The starting design is an 85-residue helical minibinder that lies against a DUF721 domain-containing protein from Roseateles.

Target: MTTRYLPPRPKPAAPEPMDFGQAVSRHGTLAQLGQRLQASQRHLAVISVALPAGMRQFVQAGTLDDQGWTVVAHNAAIATKLRHMQPVLLRLLQEQGLLLEGELRIRVRQS

Starting binder: HSLEERIARLRRMLRFLAQLLEYLYMILEEIRDEFREIARARGEDDDEAGIEAEIRGSPEYREYVPAYAEVQRMIRRVRRRLRSA

Computed backbone of the complex, before any changes:
């Protein structure tokens, strides 16, 4: 008989599900881009309160940089409507402390 | 955690990765548009090969192309896990 206890062999762990934080943090540029994307989506959430419900599905968050924020329209007709609303959308963002000195850019999605 | 919670987490991750891929695509297209605008201002907008060489050589483009490829790999990996869950 042995005089020493041996710990049980650990069972092989099931593969851990991919955690978003781990996937993004393995690439330093991706971590920064993920943060900018999330901030861009916050801008979209703010202006979405002013968008008609039928319009929201044709509007998406674009790039966010030092100079401002881009909102992307799925087609030219939606972009025209966004341009007519631009002063209202900018005001909504500024009320939330966003784009205080930046511009609101409107682009049409390229297919 | 339950299988349902793991599947829901993978679906949320896939949705975010797809959004990140689109975001990276927009960055890359903005860089390309900048070089096309410069070429047009010089009267050189008919030199597509020259424009493409300048784009591919730019530090910003070279930074973001590997990021785009990595997100594509992550999406494929998450999709495989969803199929086997």
């Amino acid at each position: 008989m042995t005089t020493r206890y041996l710990p049980p062999r650990p069972k092989p762990a099931a593969p851990e599900p991919m955690d978003f934080g781990q996937a993004v943090s393995r690439h330093g540029t991706l971590a920064q881009l993920g943060q900018r994307l999330q901030a861009s989506q916050r801008h979209l959430a703010v202006i979405s309160v002013a968008l008609p419900a039928g319009m929201r599905q044709f509007v998406q968050a674009g790039t966010l940089d030092d100079q401002g924020w881009t909102v992307v329209a799925h087609n030219a007709a939606i972009a025209t409507k966004l341009r007519h609303m631009q002063p209202v959308l900018l005001r909504l963002l500024q009320e939330q402390g966003l784009l205080l000195e930046g511009e609101l850019r409107i682009r049409v999605r390229q297919s | 955690h339950s299988l349902e919670e793991r599947i829901a987490r993978l679906r949320r991750m896939l949705r975010f990765l797809a959004q990140l891929l689109e975001y990276l695509y927009m960055i890359l297209e903005e860089i390309r548009d900048e070089f096309r605008e410069i070429a047009r201002a010089r009267g050189e907008d008919d030199d597509e090969a020259g424009i493409e060489a300048e784009i591919r050589g730019s530090p910003e483009y070279r930074e973001y192309v590997p990021a785009y490829a990595e997100v594509q790999r992550m999406i494929r990996r998450v999709r495989r896990r969803l199929r086997s869950a």

On binder helix 1, Leu20 and Tyr23 meet the target's Leu33 and Leu37. Tyr23 also hydrogen-bonds to the backbone of target Leu64, and Gln19 to target Gln41. On helix 3, Tyr64, Glu70, Val71 and Met74 line the target between Ala23 and Leu33. All structures and outcomes here are computed predictions, not measurements. Each mutant is built on, and compared with, the best design so far, the incumbent.

## Mutant 1

If the binder takes on L10Q, Y64L and M74F, its predicted binding is impaired. Gln10 reaches target Pro17, but position 64 loses target Thr29 and position 74 loses target Ala23, suggesting a poorer fit along helix 3.

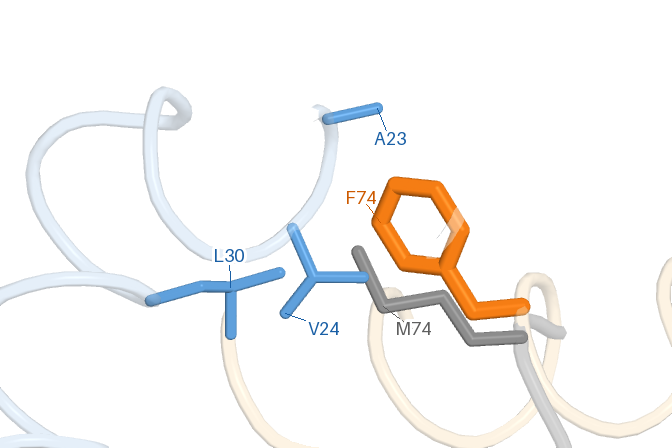
M74F near target Ala23 and Val24, with the old side chain gray, the new one orange and target residues blue. These views use one predicted model apiece and draw its polar contacts as dashes; a bond that most other predictions lack is treated as absent in the text.

## Mutant 2

For L20N, E63A and V71A, the computed verdict is a greatly impaired binder. No reliable pose emerges. Polar Asn20 and small Ala71 plausibly cannot cover the target leucines that their predecessors touched.

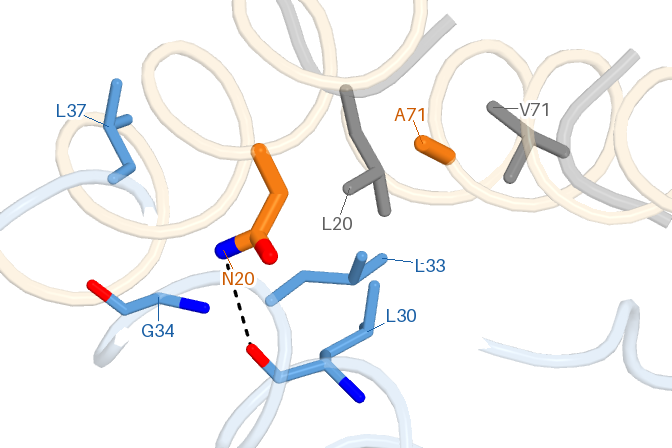
L20N and V71A near target Leu30, Leu33 and Leu37.

## Mutant 3

Together, M13Q, Q19I and L20V appear to strongly disfavor modelled binding. Gln13 makes no lasting contact, Ile19 cannot hydrogen-bond to target Gln41, and the shorter Val20 misses target Leu33 and Leu37. The binder shifts, releasing target Leu30 too.

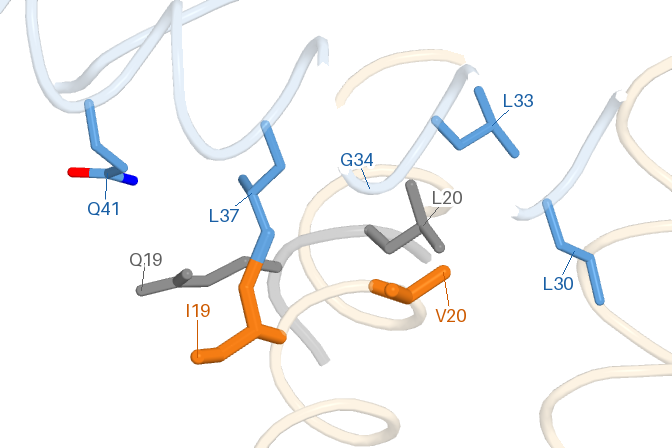
L20V and Q19I near target Leu33, Leu37 and Gln41.

## Mutant 4

Binding after Y23Q, I27V and R81L is predicted to be far worse than the incumbent's. The binder cannot be placed with confidence. Ile27 and Arg81 only grazed the target, so the likeliest cause is losing Tyr23's broad ring and hydrogen bond.

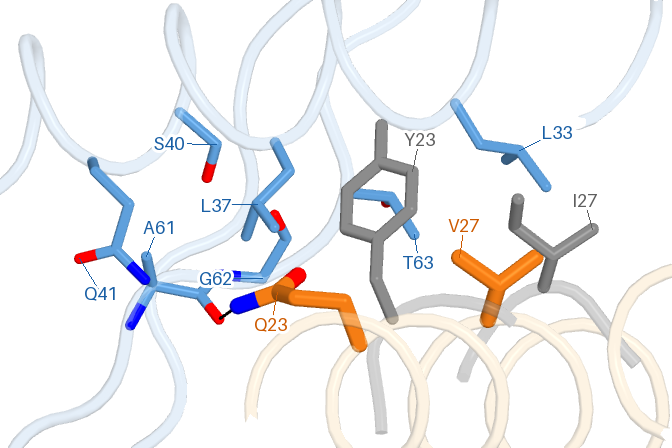
Y23Q and I27V near target Leu33, Leu37 and Thr63.

## Mutant 5

With E30K, E63I and E70D, engagement is expected to be preserved. Lys30 trades target Thr63 for a salt bridge to Asp65, and binder Asp70 pairs with target Arg26. These gains may be offset by Lys30's nearness to positive target Arg105 and by packing lost as the binder shifts. The incumbent stays.

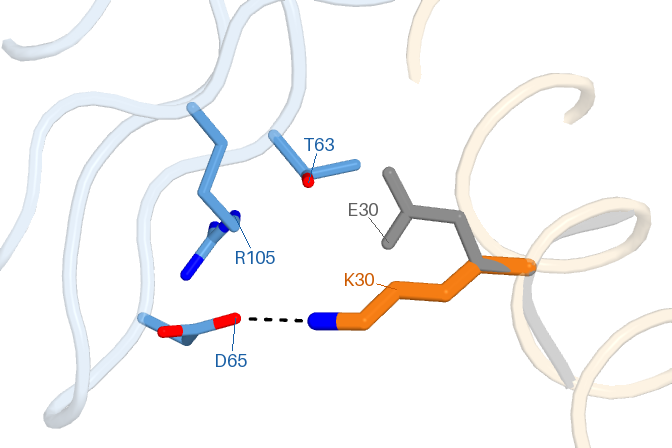
E30K near target Thr63, Asp65 and Arg105, with the old binder overlaid on the new pose.

## Mutant 6

For I27V, E63K and E70I, the predicted verdict is an improved binder. Lys63 rests against target Thr29, which glutamate only brushed, and Ile70 gives target Leu30 a nonpolar partner. Val27 remains marginal. The pose moves and sheds some packing elsewhere, so the contacts explain the gain only partly. All three mutations carry forward.

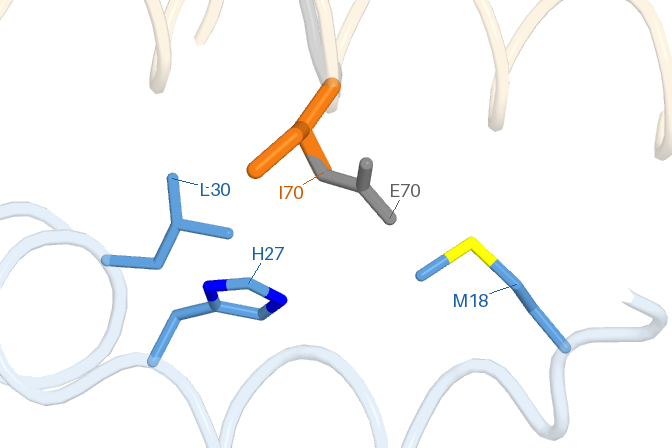
E70I near target His27 and Leu30, with the old binder overlaid on the new pose.

## Mutant 7

As a set, F16V, E22A and V65I appear to disfavor predicted binding. Val16 cannot reach target Leu37 as phenylalanine did, and Ala22 loses the incumbent's salt bridge to target Arg109. Either could matter, while position 65 stays off the interface.

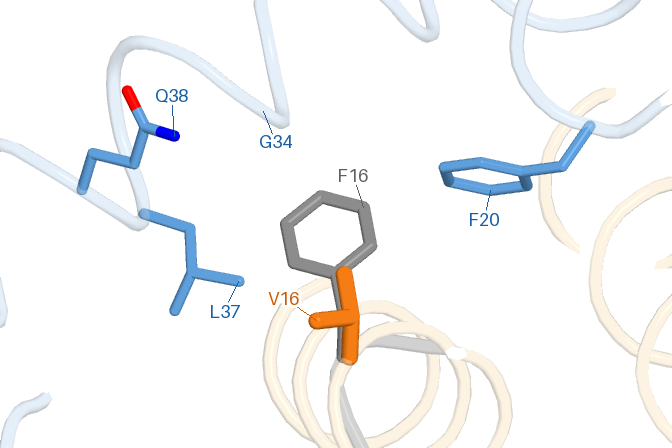
F16V near target Phe20 and Leu37.

## Mutant 8

Computed binding after Q19I, E22G and R76Y falls far below the incumbent's. Ile19 still touches target Leu37, but the polar links to target Gln41 and Arg109 vanish, and binder Glu30 loses target Arg107. Glycine may also loosen helix 1.

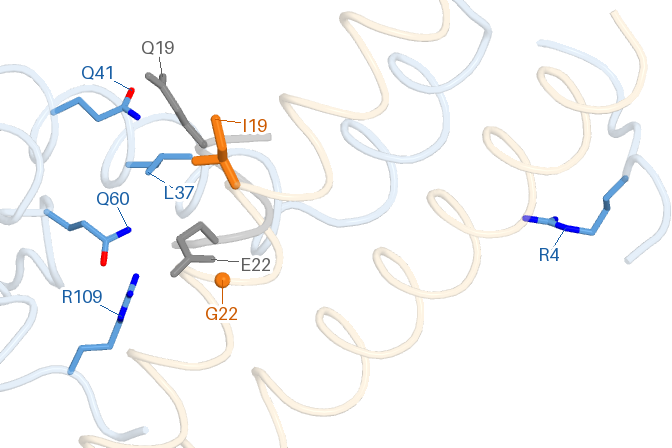
Q19I and E22G near target Gln41 and Arg109.

## Mutant 9

If the binder takes on Q19N, L20A and R77S, engagement is expected to suffer greatly. Each side chain shortens and loses a target partner: Gln41 for position 19, Leu37 for 20 and Phe20 for 77. Asparagine retains an amide, so reach seems to matter for the hydrogen bond.

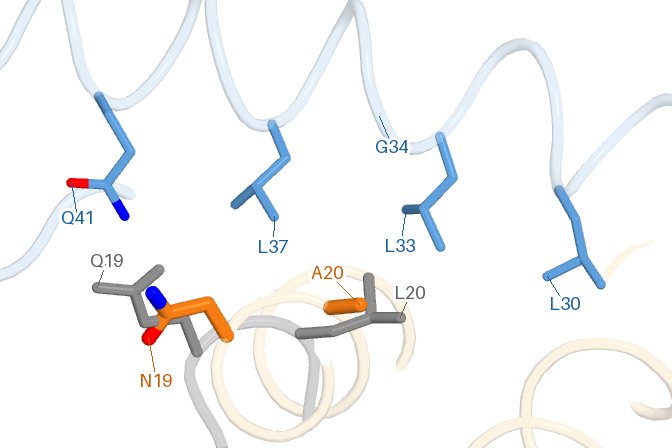
L20A and Q19N near target Leu33, Leu37 and Gln41.

## Mutant 10

The modelled verdict on Y23Q, M26L and R76W is a much poorer binder. No dependable complex forms. Y23Q gives this result with different companions in mutant 4, which again points to the tyrosine.

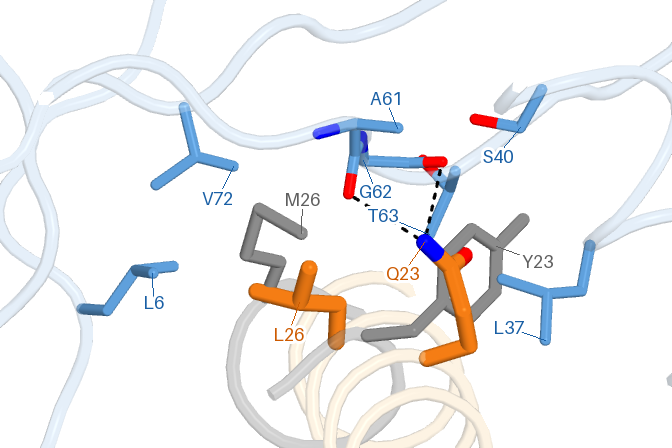
Y23Q and M26L near target Leu37, Gly62 and Thr63.

## Mutant 11

In combination, Q19N, L20F and Y23L are predicted to disfavor binding severely. The pose is too uncertain to read. Positions 20 and 23 remain hydrophobic, hinting that shape also matters, though Q19N may share the blame.

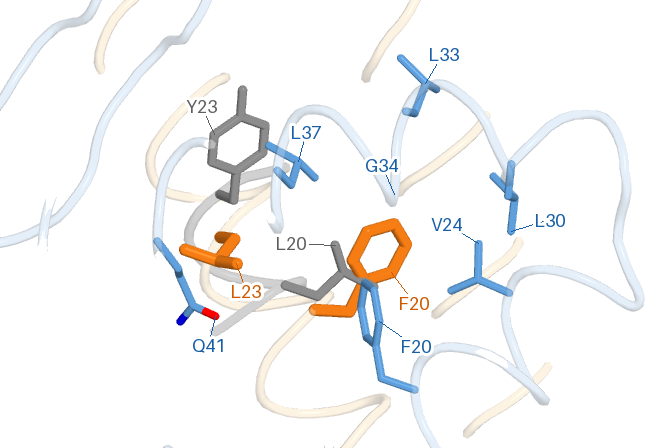
Y23L and L20F near target Leu33 and Leu37.

## Mutant 12

Predicted binding after R73A, M74L and R76G is on par with the incumbent's. Neither arginine held the target steadily, and position 74 exchanges target Ala23 for Phe20, apparently an even trade. The mutations are not kept.

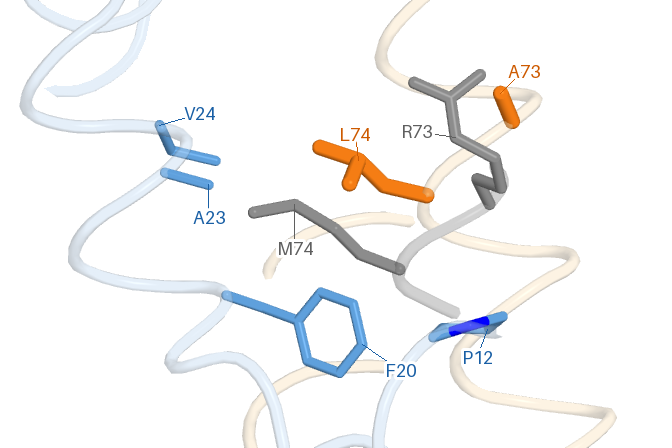
M74L and R73A near target Phe20 and Ala23.

## Mutant 13

With L20R, K63R and V78Y, modelled engagement is sharply impaired. Arg63 hydrogen-bonds to target Thr29, but Arg20 brings charge into a nonpolar patch, probably at a high cost. Tyr78 loses target Phe20, and the shifted binder gives up its bond to target Gln41.

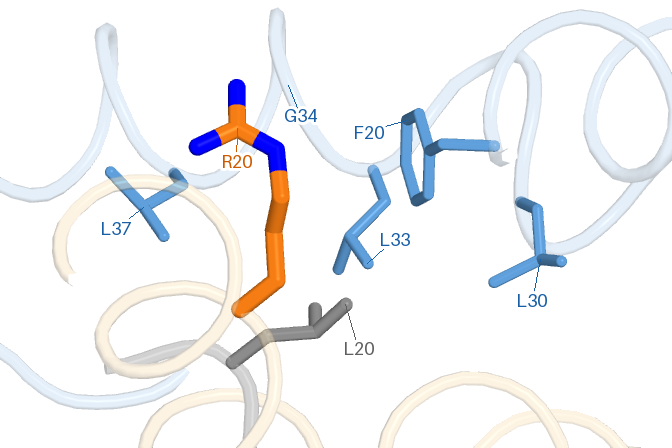
L20R near target Phe20, Leu33 and Leu37.

## Mutant 14

For Q19R, E22L and I70L, the computed verdict is a far weaker binder. Leu70 keeps target Leu30 and adds His27, so the damage more likely comes from losing the links to target Gln41 and Arg109, as in mutant 8.

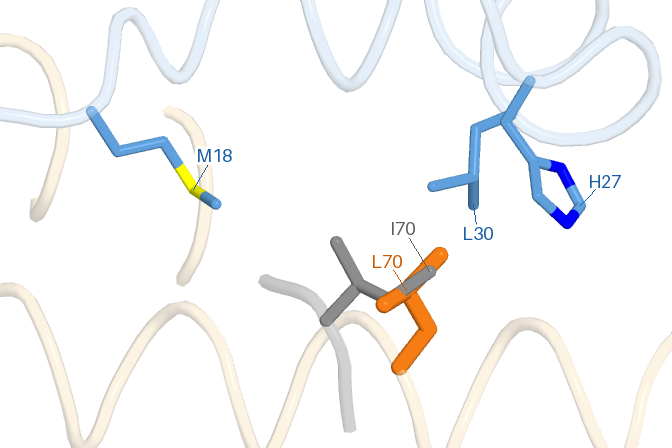
I70L near target His27 and Leu30.

## Mutant 15

Together, Y61F, R77L and R81W appear neutral for predicted binding. Phe61 stays off the target, Leu77 keeps target Phe20, and Trp81 gains target Pro15 and Phe20 as the pose shifts. Why this added packing brings no benefit is unclear. The incumbent stands.

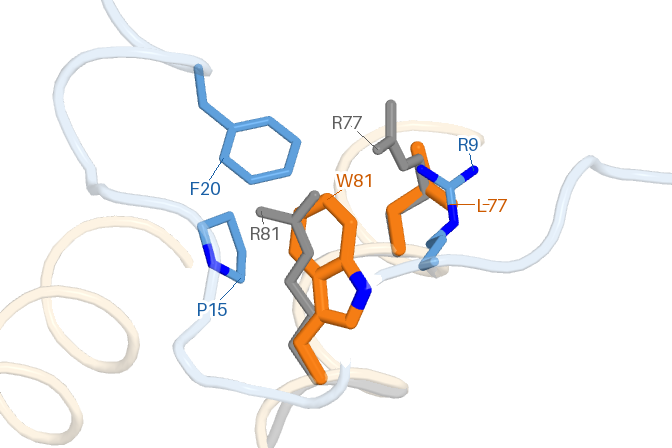
R81W and R77L near target Pro15 and Phe20, with the old binder overlaid on the new pose.

## Mutant 16

Binding after Y23M, K63E and Q72E is expected to be far worse than the incumbent's. No convincing placement is found. Methionine offers neither tyrosine's ring nor its hydroxyl, and reversing the charge at position 63 may add to the loss.

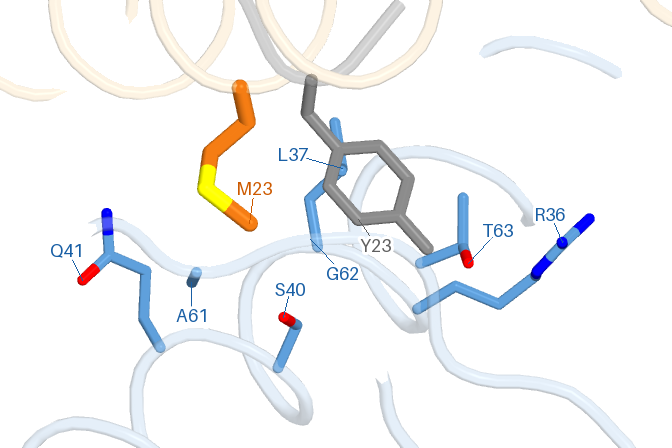
Y23M near target Arg36, Leu37 and Thr63.

## Mutant 17

If the binder takes on M13Q, L24I and R81M, its predicted engagement is enhanced. Gln13 keeps target Phe20 and adds a hydrogen bond to target Asp19. Met81 also settles against Phe20, while Ile24 retains target Leu33. Elsewhere, binder Leu20 gains target Val24, and binder Val71 regains target Leu30. Fuller burial and the new bond may both help, and M13Q now looks an unlikely culprit in mutant 3. All three mutations carry forward.

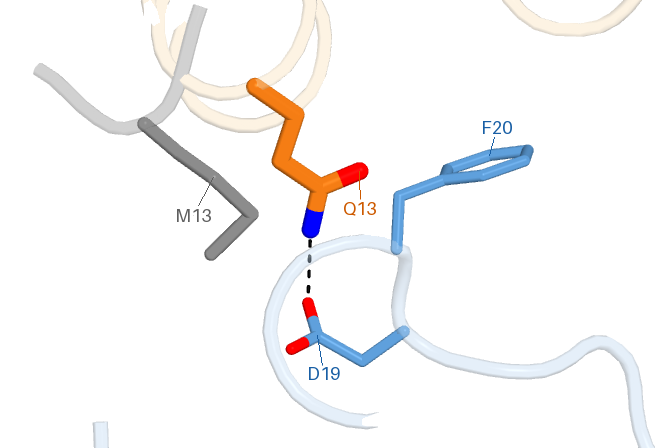
M13Q near target Asp19 and Phe20.

## Mutant 18

For M26L, R77M and A85L, the predicted verdict is an equivalent binder. Leu26 only skims target Gly62, where methionine sat closer, Met77 maintains contact with target Phe20, and Leu85 finds no partner. The incumbent remains.

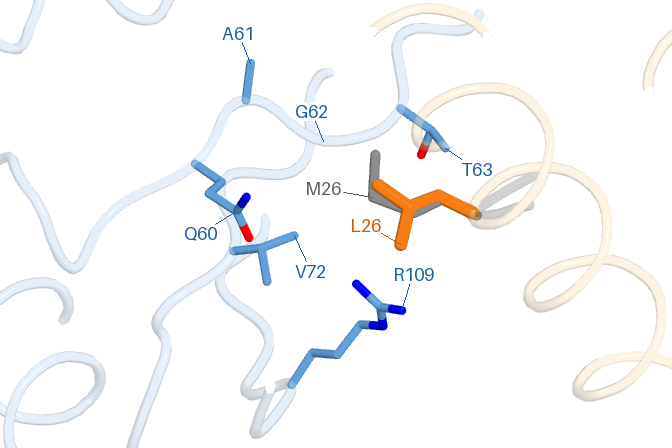
M26L near target Ala61, Gly62 and Thr63.

## What the target wants

The best design is mutant 17, carrying M13Q, L24I, I27V, E63K, E70I and R81M. Its interface is confidently modelled, and it is predicted to bind far better than the start.

Final binder: HSLEERIARLRRQLRFLAQLLEYIYMVLEEIRDEFREIARARGEDDDEAGIEAEIRGSPEYRKYVPAYAIVQRMIRRVRRMLRSA

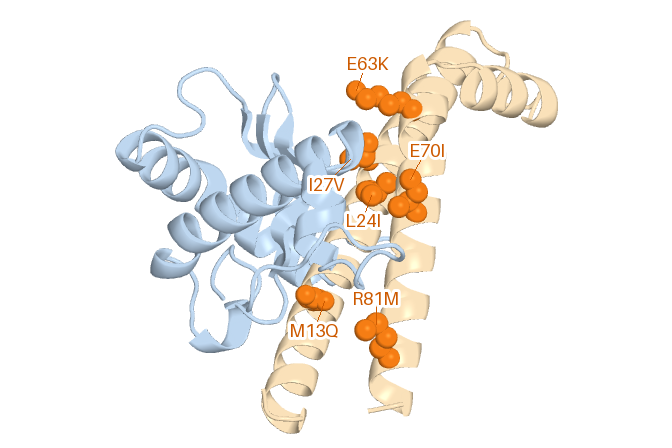
The final complex, with the target pale blue, the binder pale orange and side chains changed from the start as orange spheres.

Because the mutations always come in groups, each position's role is an inference. The predictions favor a core of binder Leu20 and Tyr23 over target Leu33 and Leu37: a medium aliphatic side chain beside an aromatic ring whose hydroxyl can reach the target backbone. Alongside, they favor a long amide at binder position 19 for target Gln41 and an acid at 22 for target Arg109.

Around this core, the favored design offers Lys63 to target Thr29, nonpolar Ile70 to target Leu30, and Gln13 and Met81 to the patch at target Asp19 and Phe20. Binder positions 26 and 77 tolerate some hydrophobic substitutions.

The predictions argue against replacing binder Tyr23, making Leu20 smaller, bulkier or polar, breaking the polar links of Gln19 and Glu22, and possibly shrinking Phe16.